Mutating a nanobody against a HEAT repeat protein

Target, a HEAT repeat domain-containing protein from Actinomycetes: MTSHEETIDWGELATAIGVDPNSGGDGVARRALAHLLGDEALRRAVDWYIDGRPAAEHARSVLWLLRPAPARARCAEIYRTDADPARRHLAVELLRVVATGEDLPLVGEFLADDDPAIQTWGVGVLDQLLFGDLVTVGEAAPYLRAAEEHPNPSVREKRAEMRAYLDRR

Starting binder, a nanobody of 113 residues: QVQLVESGGGLVQPGRSLRLSCAASGYSISFYYAAWYRQAPGKQRELVASINIAGITYYADSVKGRFTISRDNGKNTVYLQMNSLKPEDTAVYYCNVDDPRYWGQGTQVTVSS

Predicted structure:
């Protein structure tokens, strides 16, 4: 007897996410799992976490592991459009840990924001992207310069701390 | 440099209380999700409690109702108040601010008769 109700067609999945069926690794696995969960569920997981609903910690952990594009986009959307400052703050804090190189331009928006907490998470996003090798130093140069000269002392302090690993490169 | 220093552990009898402190430097604790973990000998490190930037907390079932996470942004410190301690709570306790690069040495809590 086969487990026919819960069988995944792994070949179909590879095709759907645009990878070689014989490929693997954690990047491919993250894409596959994000596809299986679906865009709408991943967007809702952001709001689930931000709203503090039951098991919000598990939703955060899944989003951190997967770093999925729909969730990153939802965080940016909440930041740009939500009327509630607390929801905007939580979206930016979450983005700091789920961002990929595609989110580098948001660093410019965060550093230019009037809110010191947003500014601080902005340099935090930059730090995570550089430490994780998700962007090059060349790509990050204008943001590194903006952080060095930033009026917020927390931003400048964080930028100075980043020298510990950037100077080794 | 980022540094987390845990303190406040010790040897206590069952039913007593301890308050753990995590002093952060290089981080402003008010801007980060913060958490306490524990690790008993031969076991994996487990999440005990967390607090996000809005003050929403999580507790593992084994400690819910007995432990309270809090923070003092003025002292850049996260606390774990541990009441009604049990021998099962014996472990090294670590704090973390949602950054796997930075772990301290932890603080030992031993609960025994």
């Amino acid at each position: 007897m086969t487990s026919h109700e819960e069988t995944i067609d792994w070949g179909e999945l590879a095709t759907a996410i645009g990878v070689d069926p014989n490929s693997g690794g954690d990047g491919v696995a993250r894409r596959a799992l994000a596809h299986l969960l679906g865009d709408e569920a991943l967007r809702r997981a952001v709001d689930w976490y931000i709203d503090g609903r039951p098991a919000a910690e598990h939703a955060r952990s899944v989003l951190w592991l997967l770093r999925p594009a729909p969730a990153r986009a939802r965080c940016a959307e909440i930041y740009r459009t939500d009327a509630d400052p607390a929801r905007r703050h939580l979206a930016v804090e979450l983005l700091r840990v789920v961002a990929t190189g595609e989110d580098l331009p948001l660093v410019g928006e965060f550093l230019a924001d009037d809110d010191p907490a947003i500014q601080t998470w902005g340099v935090g996003v930059l730090d995570q992207l550089l430490f994780g090798d998700l962007v090059t130093v060349g790509e990050a140069a204008p943001y590194l310069r903006a952080a060095e000269e930033h009026p917020n002392p927390s931003v400048r302090e964080k930028r100075a701390e980043m020298r510990a690993y950037l100077d080794r490169r | 440099q980022v540094q987390l220093v845990e303190s406040g552990g010790g040897l206590v009898q069952p039913g007593r209380s301890l308050r753990l402190s995590c002093a952060a430097s290089g981080y402003s604790i008010s801007f980060y999700y913060a958490a306490w973990y524990r690790q008993a000998p031969g076991k994996q490190r487990e999440l005990v409690a967390s607090i996000n930037i809005a003050g929403i907390t999580y507790y593992a079932d084994s400690v819910k109702g007995r432990f309270t996470i809090s923070r003092d942004n003025g002292k850049n410190t996260v606390y774990l108040q541990m009441n009604s301690l049990k021998p099962e709570d014996t472990a090294v306790y670590y704090c973390n601010v949602d950054d796997p690069r930075y772990w301290g040495q932890g603080t030992q809590v031993t609960v025994s008769s």

The site is mostly helical and rich in charged side chains. The binder's CDR1 loop meets target E57, R60, R96 and W121, while CDR2 lies against target G52, E57, H89, L90, E93 and W121. CDR3 reaches from target R60 and W64 across to D127 and F131. Residues are numbered sequentially along each chain, not by an antibody scheme. All structures and binding effects here are computed, not measured.

What does P100Y, in CDR3 of the starting binder, do to affinity for the target?

Result: It raises predicted affinity greatly. The proline has no stable partner, whereas the tyrosine rests against target W64 and hydrogen bonds to target S61, probably putting unused surface to work. Nearby, binder D98 loses its salt bridge to target R60 and gains a hydrogen bond to target Q128. P100Y is carried forward.

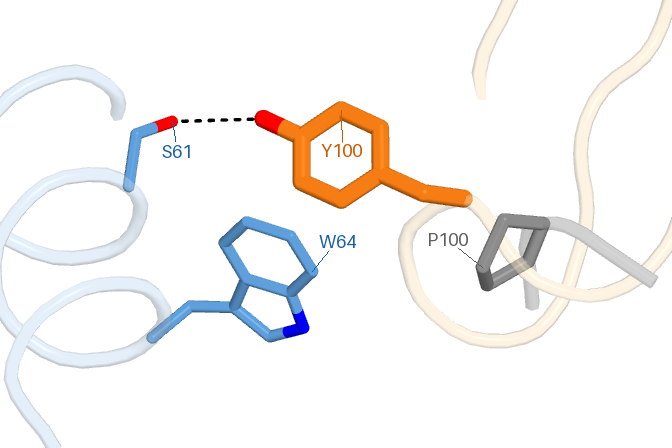
P100Y beside target S61 and W64, with the old side chain gray, the new one orange and target residues blue. Only one of the repeated predictions is pictured each time, with dashes for its possible hydrogen bonds; only those that persist from model to model count as bonds in the text.

Would Y102T, in CDR3, bind less well than the best design so far?

Result: Yes, it is predicted to bind less well. The tyrosine hydrogen bonds to target K158, but the threonine makes no lasting contact. Both carry a hydroxyl, so the difference is probably reach. Y102 stays.

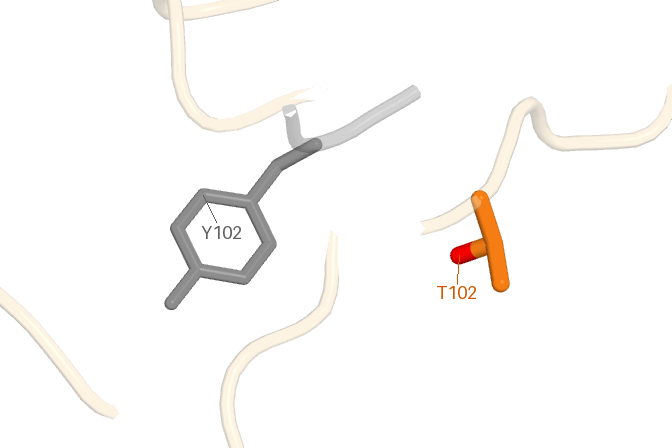
Y102T, with the old binder laid onto the new pose and no target residue near enough to draw.

Is binding enhanced by R101L, in CDR3?

Result: No, predicted binding is greatly diminished. The arginine forms a salt bridge with target D127 and lies against target F131, though near the like charge of target K158. The leucine design cannot be placed reliably, so loss of the charge pair is only a plausible cause. R101 stays.

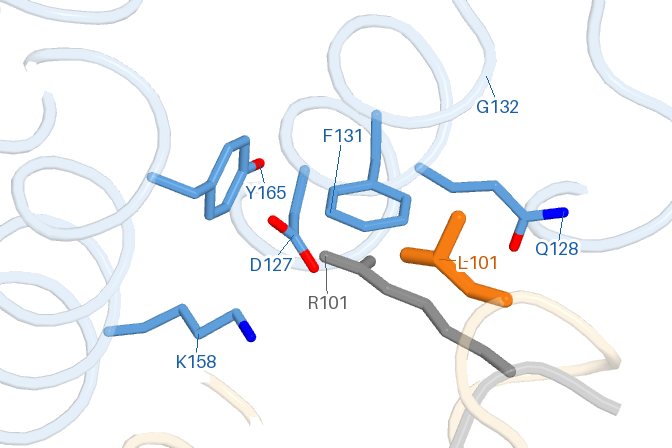
R101L with target D127, Q128, F131, K158 and Y165.

Could I56Q, in CDR2, boost binding?

Result: Yes, it boosts computed binding. The isoleucine only grazes target I50 and G52, while the glutamine hydrogen bonds to the backbone of target I50. An accessible backbone group seems better served by an amide than by a hydrocarbon. I56Q joins P100Y in the best design so far.

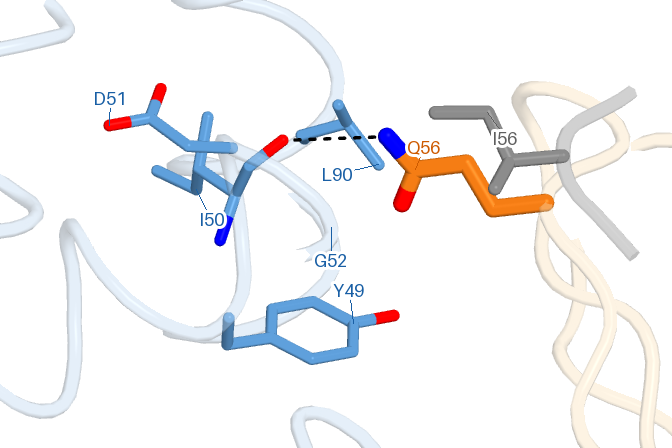
I56Q with target Y49, I50, D51, G52 and L90.

If the binder carried F31I, in CDR1, would its binding get stronger?

Result: No, it is expected to weaken. The phenylalanine sits against target A117, T120 and W121, with a backbone hydrogen bond to W121. Isoleucine keeps none of this, suggesting that the patch suits a broad, flat ring. New contacts from binder Y27 and S28 to target E157, K158 and E161 apparently cannot compensate. F31 stays.

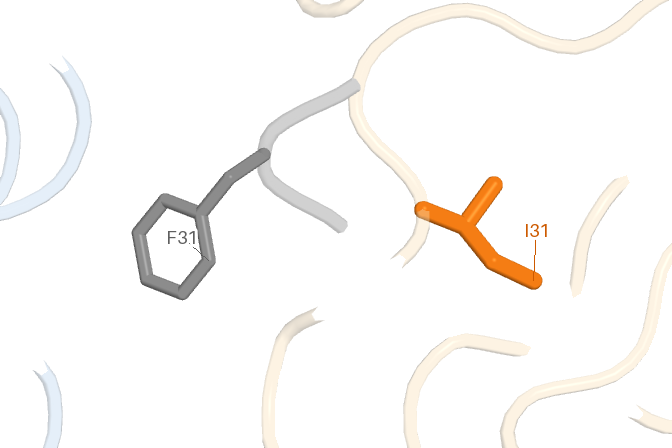
F31I, with the old binder overlaid on the new pose and no target residue close enough to show.

What does D99G, in CDR3, do to affinity?

Result: It reduces predicted affinity sharply. Although close to target E93, the aspartate forms a salt bridge with target R60 and touches target V97. Glycine merely brushes target W64 and R96, and binder Y58 and Y102 lose their hydrogen bonds to the target. Removing the side chain may both cost a charge pair and loosen the loop. D99 stays.

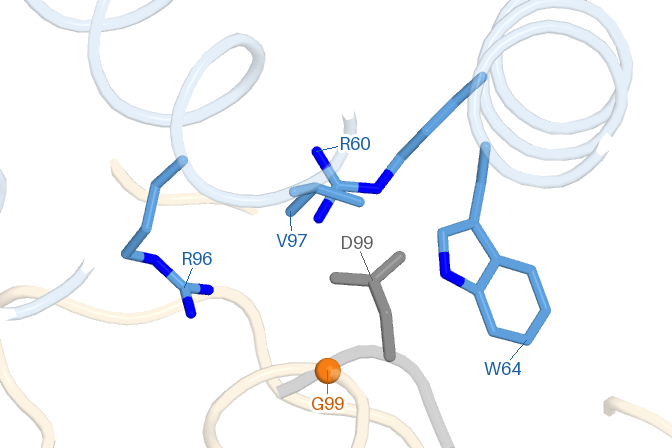
D99G with target R60, W64, R96 and V97.

Would D99Y bind less well than the best design so far?

Result: Yes, its modelled binding is weaker. The tyrosine hydrogen bonds to target Y49 and E93 and lies against target R60, E93 and V97. However, the salt bridge goes, as does the hydrogen bond from binder S50 to target E57. The new contacts may explain why tyrosine costs less than glycine, but a negative charge appears more useful here. D99 is kept.

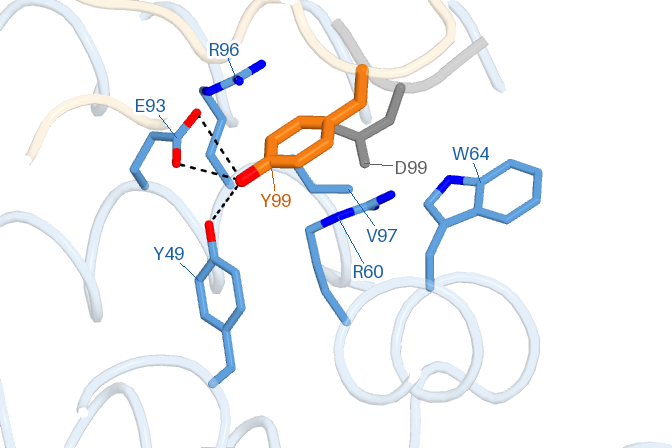
D99Y with target Y49, R60, W64, E93, R96 and V97.

Is binding enhanced by Y33N, in CDR1?

Result: Yes, predicted binding is enhanced. The tyrosine touches target E57 and R60 and hydrogen bonds to E57, while the asparagine keeps only the R60 contact. Binder S50 now fits against target E57, and binder D99 comes near that same acid. A smaller side chain may ease crowding, but the contacts do not clearly explain the gain. Y33N is carried forward with I56Q and P100Y.

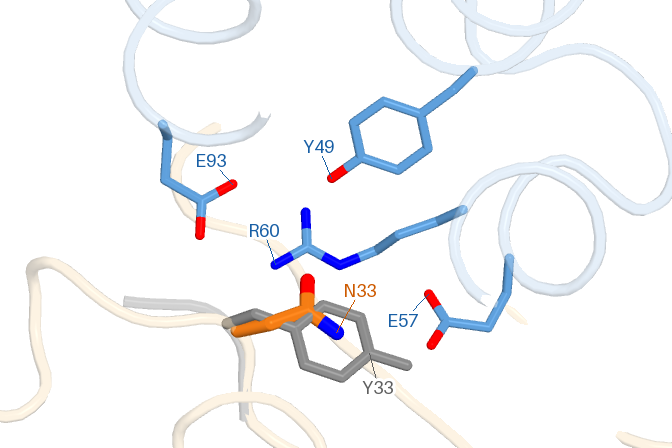
Y33N with target Y49, E57, R60 and E93.

Could N33D, at the same position, boost binding?

Result: No, computed binding drops steeply. The aspartate keeps the contact with target R60 and adds a salt bridge to it, but also puts a negative charge beside target E57. Binder S50 and Y58 lose their packing against target E57 and H58, respectively. Since the side chain hardly changes size, repulsion is the likely cause. N33 stays.

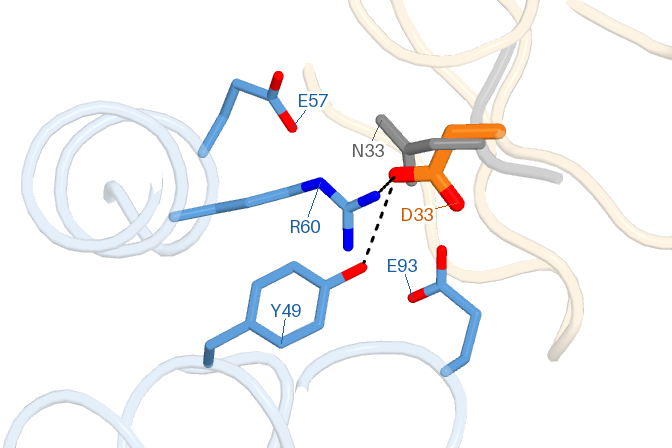
N33D with target Y49, E57, R60 and E93.

If the binder carried R101M, in CDR3, would its binding get stronger?

Result: No, it is predicted to become much weaker. Methionine is long and flexible like arginine, but cannot form the salt bridge to target D127. As with leucine, there is no trustworthy model of the new contacts. Together, the two designs suggest that a hydrophobic chain beside target F131 cannot replace the positive charge. R101 is kept.

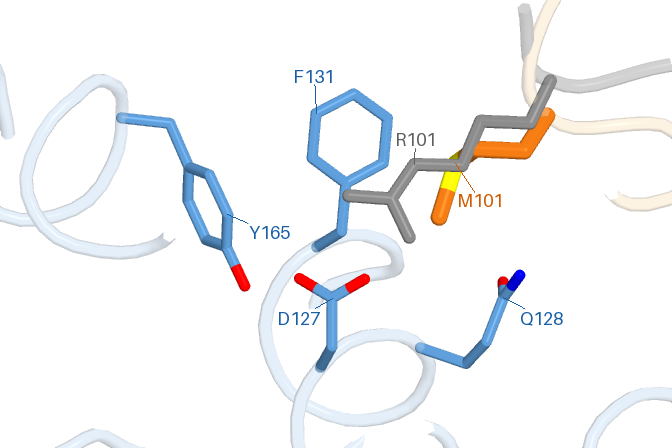
R101M with target D127, Q128, F131 and Y165.

What does I53L, in CDR2, do to affinity?

Result: It lowers predicted affinity by a large margin. The isoleucine nestles among target H89, L90, E93 and W121, whereas leucine reaches only E93 and W121. Binder D99 also loses touch with target V97, while gaining a salt bridge to target R96. Leucine and isoleucine are isomers, so the fit probably depends on where the side chain branches. I53 stays.

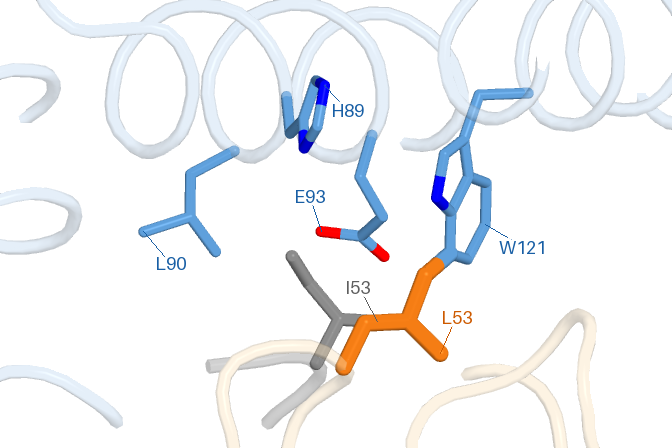
I53L with target H89, L90, E93 and W121.

Would Y58L, in CDR2, bind less well than the best design so far?

Result: Yes, weaker binding is expected. Both residues lie against target E57 and H58, but only tyrosine hydrogen bonds to H58. The hydrogen bond from binder S50 to target E57 and the contact of binder D99 with target V97 also disappear. Hydrophobic contact alone seems a poorer match for this polar patch. Y58 stays.

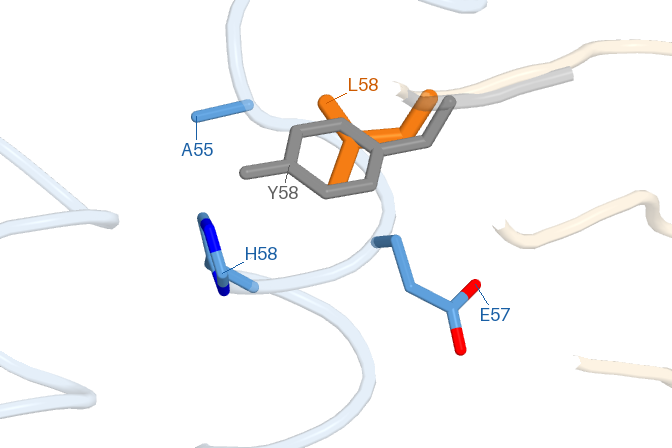
Y58L with target A55, E57 and H58.

Is binding enhanced by Q56I, which restores the starting CDR2 residue now that the binder carries N33?

Result: No, modelled binding is diminished. The isoleucine touches target G52 but gives up the hydrogen bond to the backbone of target I50. The swap favors glutamine in both directions, which supports the inference that this bond matters. Q56 stays.

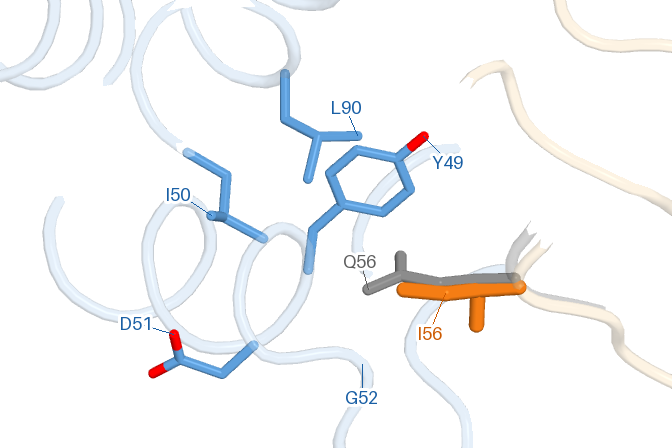
Q56I with target Y49, I50, D51, G52 and L90.

Could D98P, in CDR3, boost binding?

Result: No, it greatly reduces predicted binding. The aspartate forms a salt bridge with target R96, despite lying near target D127. Proline only skims target W64, and binder Y100 loses its own contact with that ring. Binder D99 picks up a salt bridge to target R96, so the harm may come from proline reshaping the loop as well as from the missing charge. D98 stays.

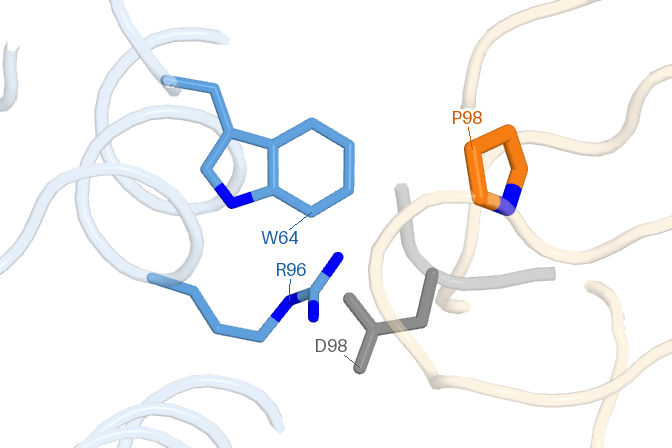
D98P with target W64 and R96.

If the binder carried Y102T in CDR3, this time alongside N33 and Q56, would its binding get stronger?

Result: No, computed binding becomes far weaker. Again the hydrogen bond to target K158 goes, and the threonine finds no stable partner. Binder N33 gains a hydrogen bond to target Y49 and binder D99 a salt bridge to target R96, without rescuing the design. The contacts do not explain why the penalty is larger this time. Y102 is kept.

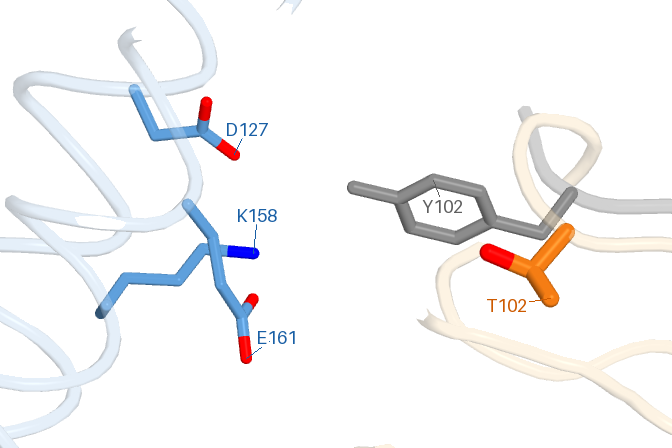
Y102T with target D127, K158 and E161.

The best design overall carries Y33N, I56Q and P100Y. It is predicted to bind far better than the starting nanobody, and its interface is modelled with confidence.

Final binder: QVQLVESGGGLVQPGRSLRLSCAASGYSISFYNAAWYRQAPGKQRELVASINIAGQTYYADSVKGRFTISRDNGKNTVYLQMNSLKPEDTAVYYCNVDDYRYWGQGTQVTVSS

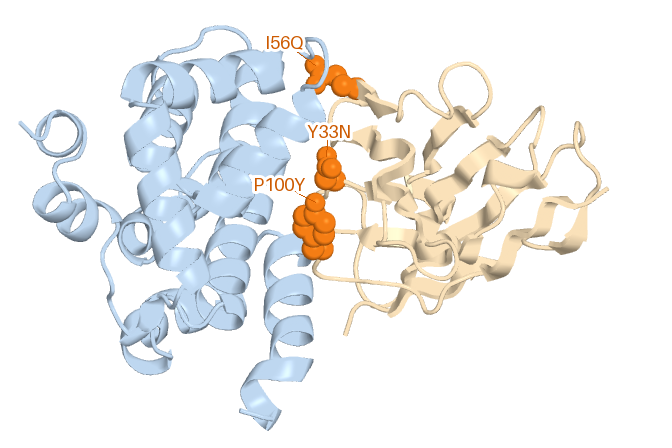
The whole final complex, with the target pale blue, the binder pale orange and the side chains changed by Y33N, I56Q and P100Y as orange spheres.

Against this target, the predictions favor a CDR3 that pairs charges and supplies aromatic side chains. Binder D98, D99 and R101 meet target R96, R60 and D127, respectively. A tyrosine at binder position 100 brings the largest predicted gain and still rests against target W64 in the final model, although its hydrogen bond to target S61 is no longer seen. Another tyrosine at binder position 102 reaches target K158.

In the binder's other loops, the predictions favor phenylalanine at 31 against target T120 and W121, and isoleucine at 53 among target H89, L90, E93 and W121. They also favor glutamine at 56 for the backbone of target I50, tyrosine at 58 for target H58, and a small, neutral asparagine at 33 beside target R60.

The predictions weigh against removing the CDR3 charges, putting proline at binder position 98 or glycine at 99, and replacing the rings at 31, 58 or 102 with smaller side chains. They also disfavor two changes that look mild: leucine at binder position 53, which alters only shape, and aspartate at 33, which gains a salt bridge but sits beside the negative charge of target E57.